# Designing a minibinder against FlhD

The target was FlhD from Janthinobacterium, a transcriptional activator of flagellar genes. The sequence used may cover only one domain of the protein.

Target sequence: MDNDHVFNSVQWMNFQLLTLIHSNLKTNPAATAYSFRLTKEQCTRLLKMSFTDIQTIAANMTGESLFLPRDDLLQLLDAPAGLASILSAVRKHVPPGSRMEPGMAMSS

Starting 90-residue minibinder: SFNYDFDNPDDIMAALERIAEHAGRGDLDKVREGIRAMARSSSPQAQFIGLFLKPLLAFLEDGELSLRQMKNLVRMQRRRVREAAEAANN

The site on the target comprised an N-terminal loop including Val6, Phe7 and Asn8, a helix carrying Trp12, Phe15, Gln16, Thr19, Leu20, His22 and Ser23, and a further patch around Phe51 and Ile54. The binder faced it with helix 3, helix 4 and the loop between them.

All structures and outcomes here were computed, and none was confirmed by experiment. Each variant was built from and compared with the reference, the best design up to that point. Replacements always refer to binder residues.

## Variant 1: Leu65Met

Leu65Met was predicted to boost binding. This loop residue lay against the target's Phe51 both before and after the replacement. Methionine is unbranched and flexible, and its sulfur interacts well with aromatic rings, so it may have fitted the same partner more comfortably. The variant became the reference.

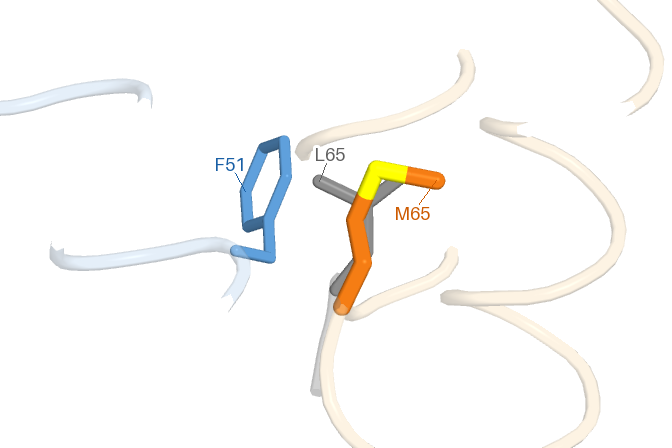
Leu65Met beside the target's Phe51, with the old side chain gray, the new one orange and target residues blue. Throughout, dashed lines are the polar contacts of just the one model drawn; the text follows the consensus of the predictions, so the two can differ.

## Variant 2: Leu73Trp

With Leu73Trp, predicted binding was weaker. From helix 4, leucine had met the target's Trp12, Phe15 and Phe51. Tryptophan kept these partners and also reached the target's Phe7 and Gln55, but the wider contact brought no benefit, perhaps because its rigid rings crowded the aromatic patch. Leucine stayed.

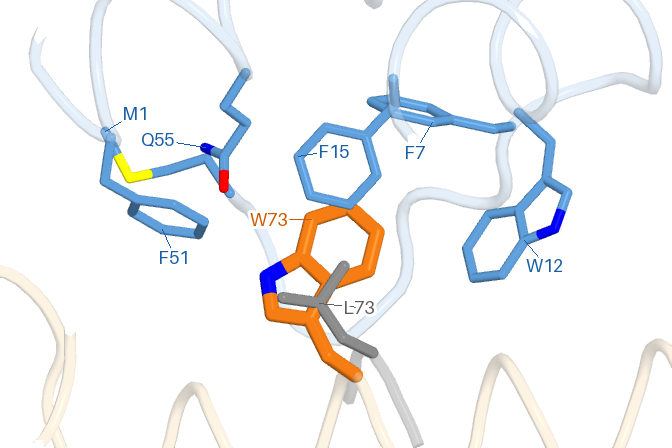
Leu73Trp among the target's Phe7, Trp12, Phe15, Phe51 and Gln55.

## Variant 3: Arg80Ser

Arg80Ser left predicted binding essentially unchanged. The arginine, on helix 4, had hydrogen-bonded to the target backbone at Phe7 and Asn8 and leaned on Trp12, whereas serine only grazed Trp12. Those bonds apparently offered little net gain, as can happen when water competes for the same groups. The reference was kept.

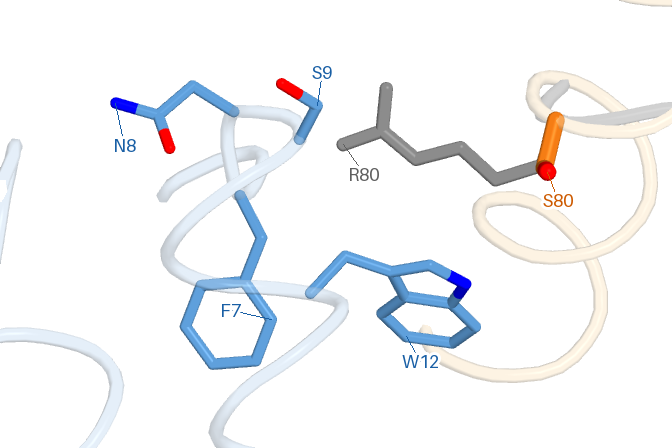
Arg80Ser near the target's Phe7, Asn8, Ser9 and Trp12.

## Variant 4: Leu56Phe

The predicted effect of Leu56Phe was strongly negative. In the reference, this helix 3 leucine rested against the target's Phe15 and Thr19. The variant could not be placed reliably on the target, so its contacts were unknown. The space may have been too closely fitted to leucine to admit a ring, and the replacement was dropped.

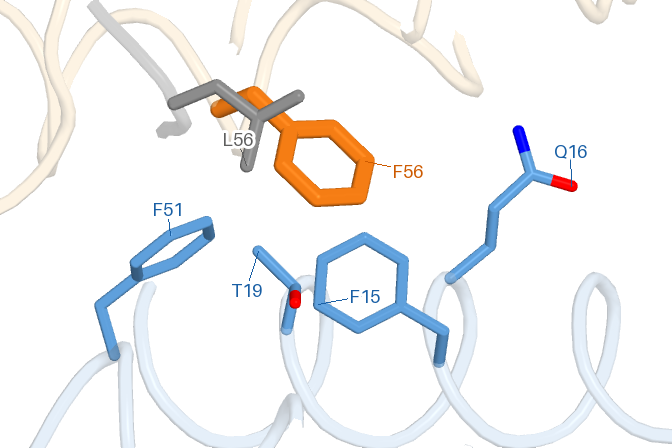
Leu56Phe with the target's Phe15, Gln16, Thr19 and Phe51.

## Variant 5: Phe59Leu

Phe59Leu was predicted to diminish binding sharply. The phenylalanine had reached from helix 3 to the target's His22, Phe51 and Ile54, and with leucine no dependable binding arrangement emerged. Leucine is also hydrophobic, which suggested that this spot needed the size or flat face of the ring. Phe59 was retained.

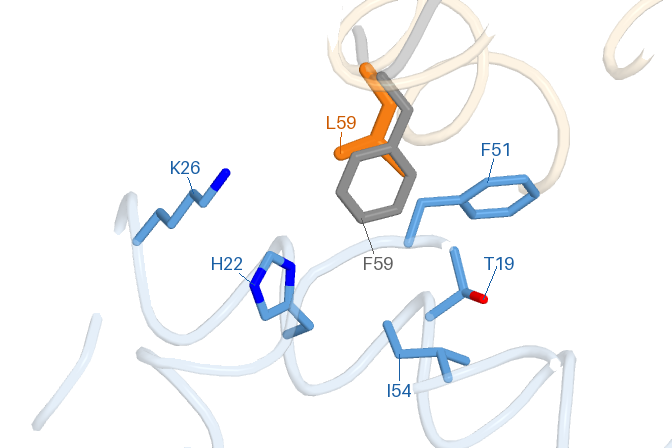
Phe59Leu near the target's His22, Phe51 and Ile54.

## Variant 6: Pro55Phe

Predicted binding was weaker after Pro55Phe. The helix 3 proline had touched the target's Thr19 and Ser23. Phenylalanine kept Ser23 but exchanged Thr19 for Leu20, suggesting that a large side chain had to point away from the close approach to Thr19. It was not adopted.

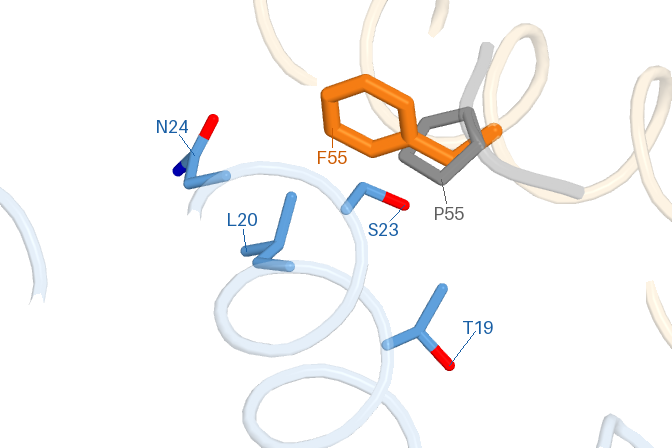
Pro55Phe alongside the target's Thr19, Leu20 and Ser23.

## Variant 7: Phe59Met/Met65Leu/Gln77Glu

Together, Phe59Met/Met65Leu/Gln77Glu had a strongly negative predicted effect. The combination removed the ring facing the target's His22, Phe51 and Ile54, and undid the methionine beside Phe51. It also put a charge on the binder's Gln77, which had touched the target's Trp12 and hydrogen-bonded to Gln16. The position of the binder became uncertain. Losing the ring was a plausible cause, given variant 5, but the contributions could not be separated. All were discarded.

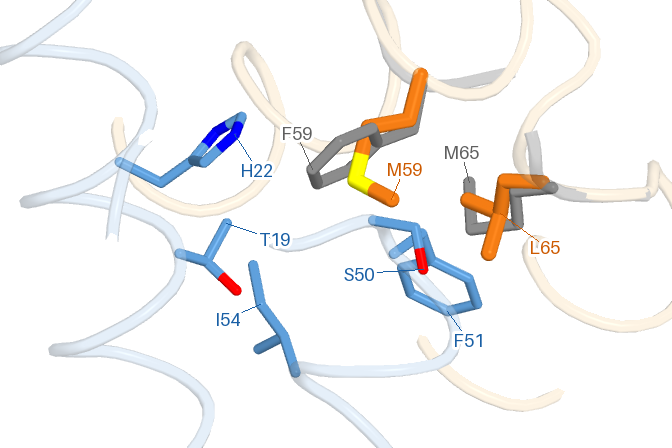
Phe59Met and Met65Leu near the target's His22, Phe51 and Ile54, with the variant laid onto the reference pose.

## Variant 8: Phe52Trp

Phe52Trp was predicted to diminish binding. From helix 3, phenylalanine had spread across the target's Trp12, Phe15, Gln16, Thr19 and Leu20. Tryptophan lost Thr19 and found no new partner, so the larger ring system probably sat less snugly along the target helix. The reference kept Phe52.

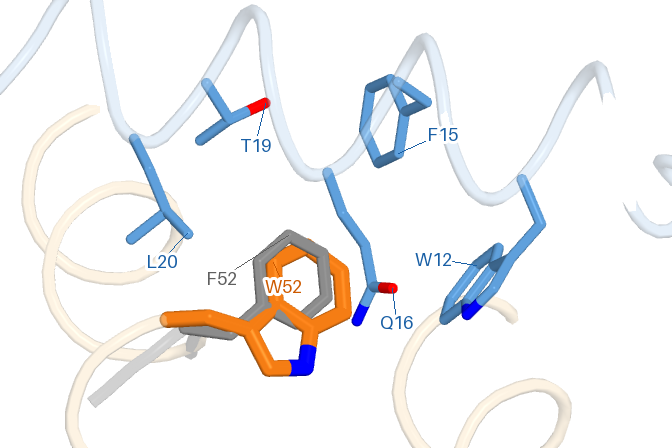
Phe52Trp against the target's Trp12, Phe15, Gln16, Thr19 and Leu20.

## Variant 9: Arg80Leu

For Arg80Leu, predicted binding was much weaker. Leucine still touched the target's Trp12 but could not hydrogen-bond to the backbone of Phe7 and Asn8, and the binder's Leu56 lost contact with the target's Phe15. Serine had shed the same bonds harmlessly, so their loss alone was no explanation. A branched nonpolar group may have suited the polar backbone poorly and shifted the binder. The variant was set aside.

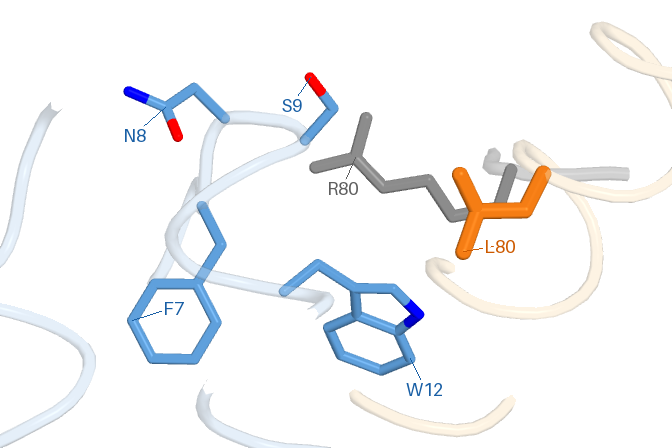
Arg80Leu beside the target's Phe7, Asn8, Ser9 and Trp12.

## Variant 10: Phe59Tyr

The predicted effect of Phe59Tyr was large and negative. Tyrosine adds only a hydroxyl to the ring that had met the target's His22, Phe51 and Ile54, yet no trustworthy complex was obtained. The hydroxyl may have lacked room or a hydrogen-bonding partner. Taken with the leucine result, this pointed to a need for phenylalanine itself, which stayed.

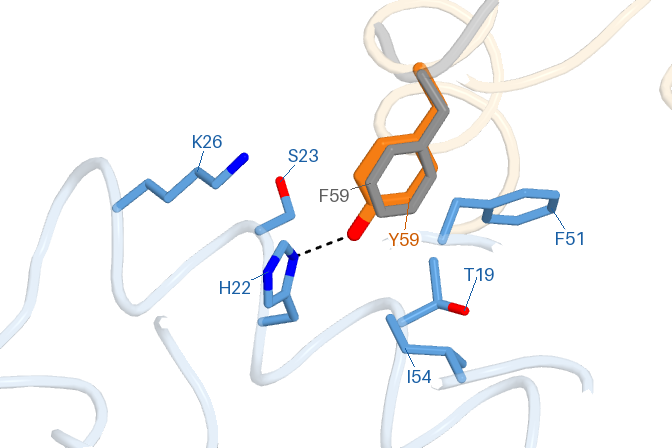
Phe59Tyr amid the target's Thr19, His22, Ser23, Phe51 and Ile54.

## Variant 11: Glu64Lys

Glu64Lys gave weaker predicted binding. The loop glutamate had hydrogen-bonded to the backbone of the target's Phe51, while lysine only brushed that residue. A carboxylate can accept a bond from a backbone NH and a lysine side chain cannot, which probably accounted for the difference. Glu64 remained.

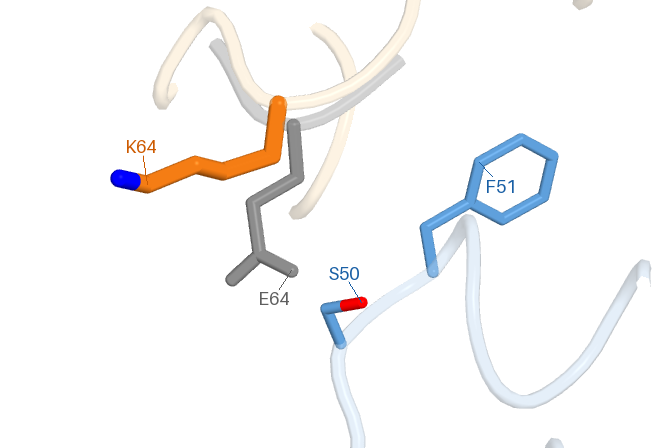
Glu64Lys next to the target's Ser50 and Phe51.

## Variant 12: Leu51Glu/Pro55Lys/Leu73Val

The combination Leu51Glu/Pro55Lys/Leu73Val was predicted to diminish binding. At binder position 51, on helix 3, a faint contact with the target's Leu20 disappeared. Lys55 traded the target's Thr19 for Leu20, as phenylalanine had, and the shorter Val73 kept Phe15 but no longer reached Trp12 or Phe51.

Elsewhere, the binder's Gln69 gained contact with the target's Phe51, while Leu56 lost Phe15 and Glu64 lost its backbone hydrogen bond. The interface seemed to have loosened broadly, with no single replacement identifiable as the cause. None was kept.

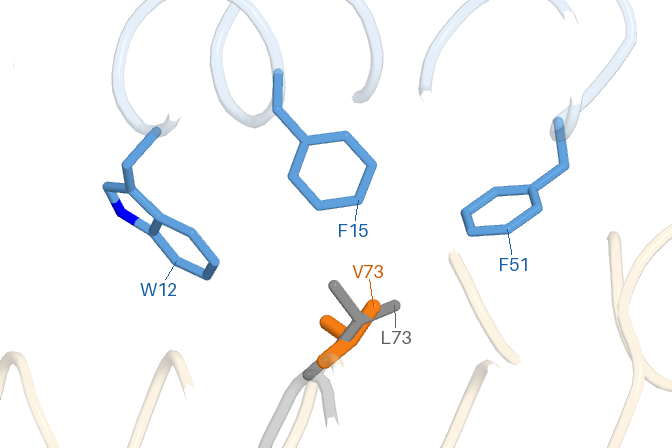
Leu73Val facing the target's Trp12, Phe15 and Phe51.

## Variant 13: Asn72Glu

Asn72Glu had a negative predicted effect. This helix 4 asparagine had only skimmed the target's Asn3, and glutamate made no lasting contact. So small a change in contacts did not explain the outcome, although repulsion from the target's acidic N-terminal segment was possible. The reference stood.

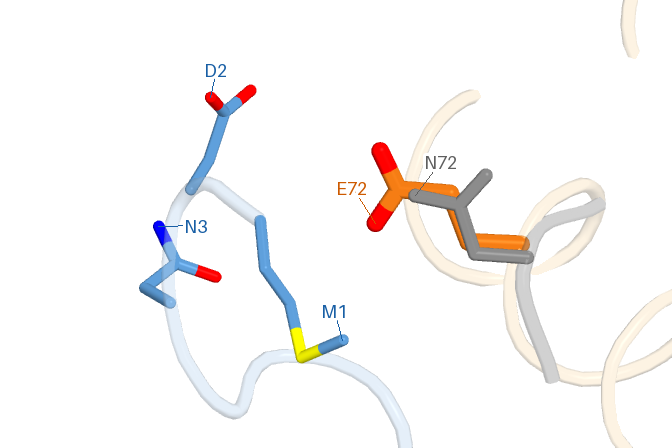
Asn72Glu near the target's Met1, Asp2 and Asn3.

## Variant 14: Arg80Lys

With Arg80Lys, predicted binding was stronger. Lysine kept the contact with the target's Trp12 and the hydrogen bond to the Phe7 backbone, giving up the bond to Asn8. Its slim chain and compact charged tip may have fitted between ring and backbone more easily than arginine's broad end. Together with the serine and leucine results, this suggested that polarity and fit mattered more than extra hydrogen bonds. The variant became the reference.

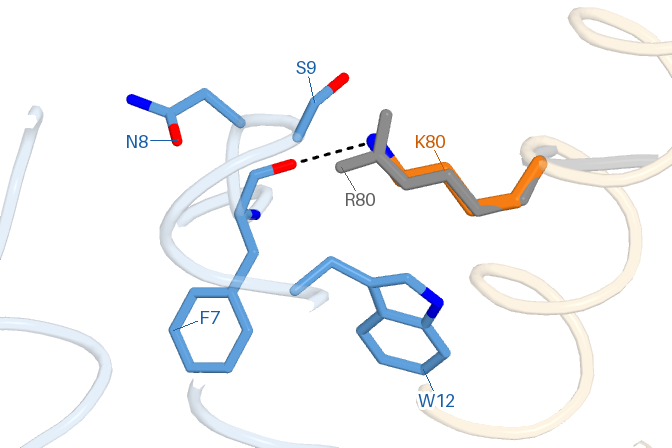
Arg80Lys with the target's Phe7, Asn8, Ser9 and Trp12.

## Variant 15: Met65Ala/Leu73Ile/Gln77Leu

Met65Ala/Leu73Ile/Gln77Leu was predicted to diminish binding greatly. In the reference, Met65 had met the target's Phe51, Leu73 had met Phe15 and Phe51, and Gln77 had met Trp12. The variant had no well-defined placement. Shortening the first side chain, moving the branch of the second and making the third nonpolar could each have disturbed the fit to these rings, but none was tested alone. The reference was unchanged.

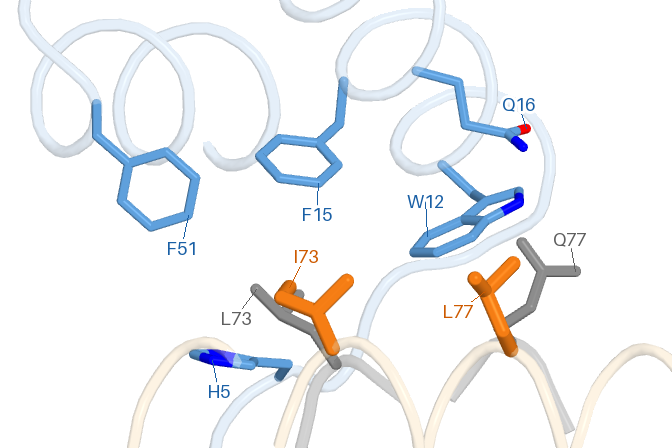
Leu73Ile and Gln77Leu near the target's Trp12, Phe15, Gln16 and Phe51.

## Variant 16: Leu51Ala/Pro55Ala/Ala58Lys

The predicted effect of Leu51Ala/Pro55Ala/Ala58Lys was positive. All lay on helix 3. Ala51 grazed the target's Leu20 as leucine had, Ala55 kept Thr19 but released Ser23, and position 58 made no persistent contact before or after. The binder's Phe48 also gained contact with the target's Gln16.

Smaller side chains may have let the helices settle together, and replacing proline may have made the binder helix more regular. No replacement could be credited individually, and all were carried into the new reference.

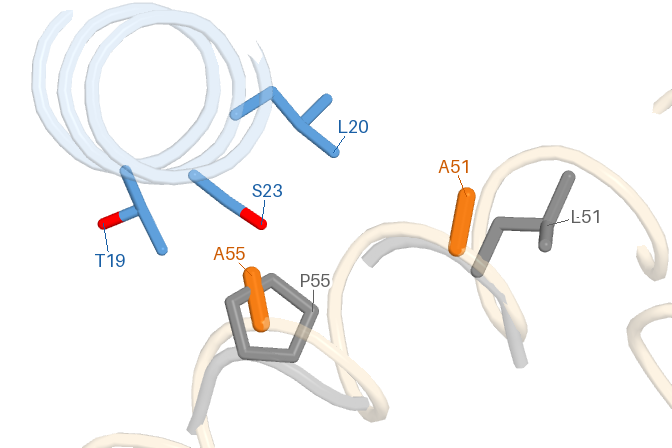
Pro55Ala and Leu51Ala opposite the target's Thr19, Leu20 and Ser23.

## Variant 17: Phe52Arg/Leu56Met/Arg79Gln

Predicted binding was far weaker with Phe52Arg/Leu56Met/Arg79Gln. Phe52 had covered the target helix from Trp12 to Leu20, Leu56 had touched Phe15 and Thr19, and Arg79, on helix 4, had lain against Val6. The modelled complex was too uncertain to show new contacts. A charge in the largely nonpolar center was a likely problem, though the other replacements could have contributed. The set was rejected.

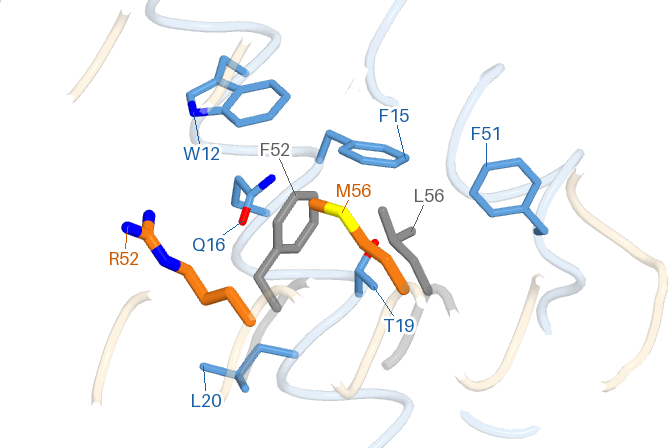
Phe52Arg and Leu56Met by the target's Trp12, Phe15, Gln16, Thr19, Leu20 and Phe51.

## Variant 18: Leu56Lys

Leu56Lys had a strongly negative predicted effect. Leucine had nestled against the target's Phe15 and Thr19, and with lysine the binder found no convincing position. Burying a charge there was probably costly. Since phenylalanine had also fared badly, the position seemed to need both nonpolar character and leucine's shape. Leu56 was kept.

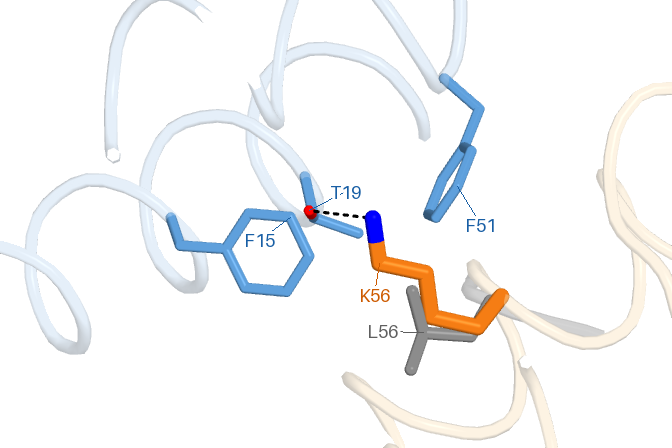
Leu56Lys near the target's Phe15, Thr19 and Phe51.

## The resulting design and what the target favored

The best design was variant 16, which differed from the start by Leu51Ala/Pro55Ala/Ala58Lys/Leu65Met/Arg80Lys. Its predicted binding was much stronger than that of the starting design, and its interface was modelled with confidence.

Final sequence: SFNYDFDNPDDIMAALERIAEHAGRGDLDKVREGIRAMARSSSPQAQFIGAFLKALLKFLEDGEMSLRQMKNLVRMQRRKVREAAEAANN

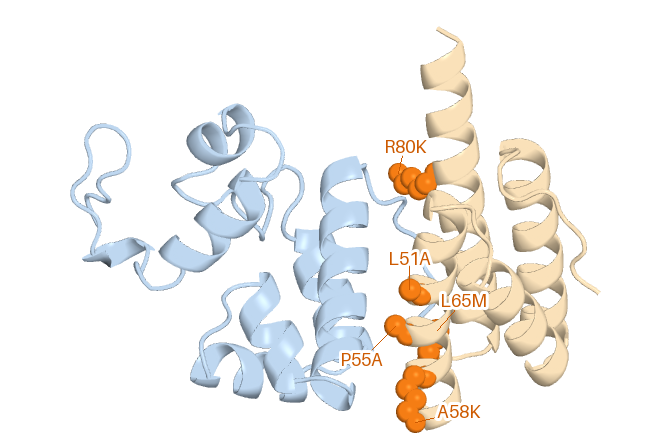
The final complex, with the target pale blue, the binder pale orange and side chains that differ from the start as orange spheres.

The predictions favored a closely fitted hydrophobic core. The binder's Phe52 lay along the target helix from Trp12 to Leu20, Leu56 met Phe15 and Thr19, Phe59 met His22, Phe51 and Ile54, and Leu73 met Trp12, Phe15 and Phe51. No replacement tried at these positions helped, and positions 56 and 59 were especially sensitive. The binder's Phe48 and Met76 extended this surface but were never varied.

Around the core, the predictions favored methionine at binder position 65 against the target's Phe51, and glutamate at 64 to bond with that residue's backbone. Lysine was preferred at 80, between the target's Trp12 and the Phe7 backbone. A small residue seemed to suit position 55, facing the target's Thr19, although alanine was tested only together with Ala51 and Lys58.

The changes to avoid, by these predictions, were larger rings at binder positions 52, 55, 56 and 73, a charge in the core, departures from phenylalanine at 59, lysine at 64, glutamate at 72 and leucine at 80. Across the site, the target appeared to reward a precise fit more than added bulk or extra contacts.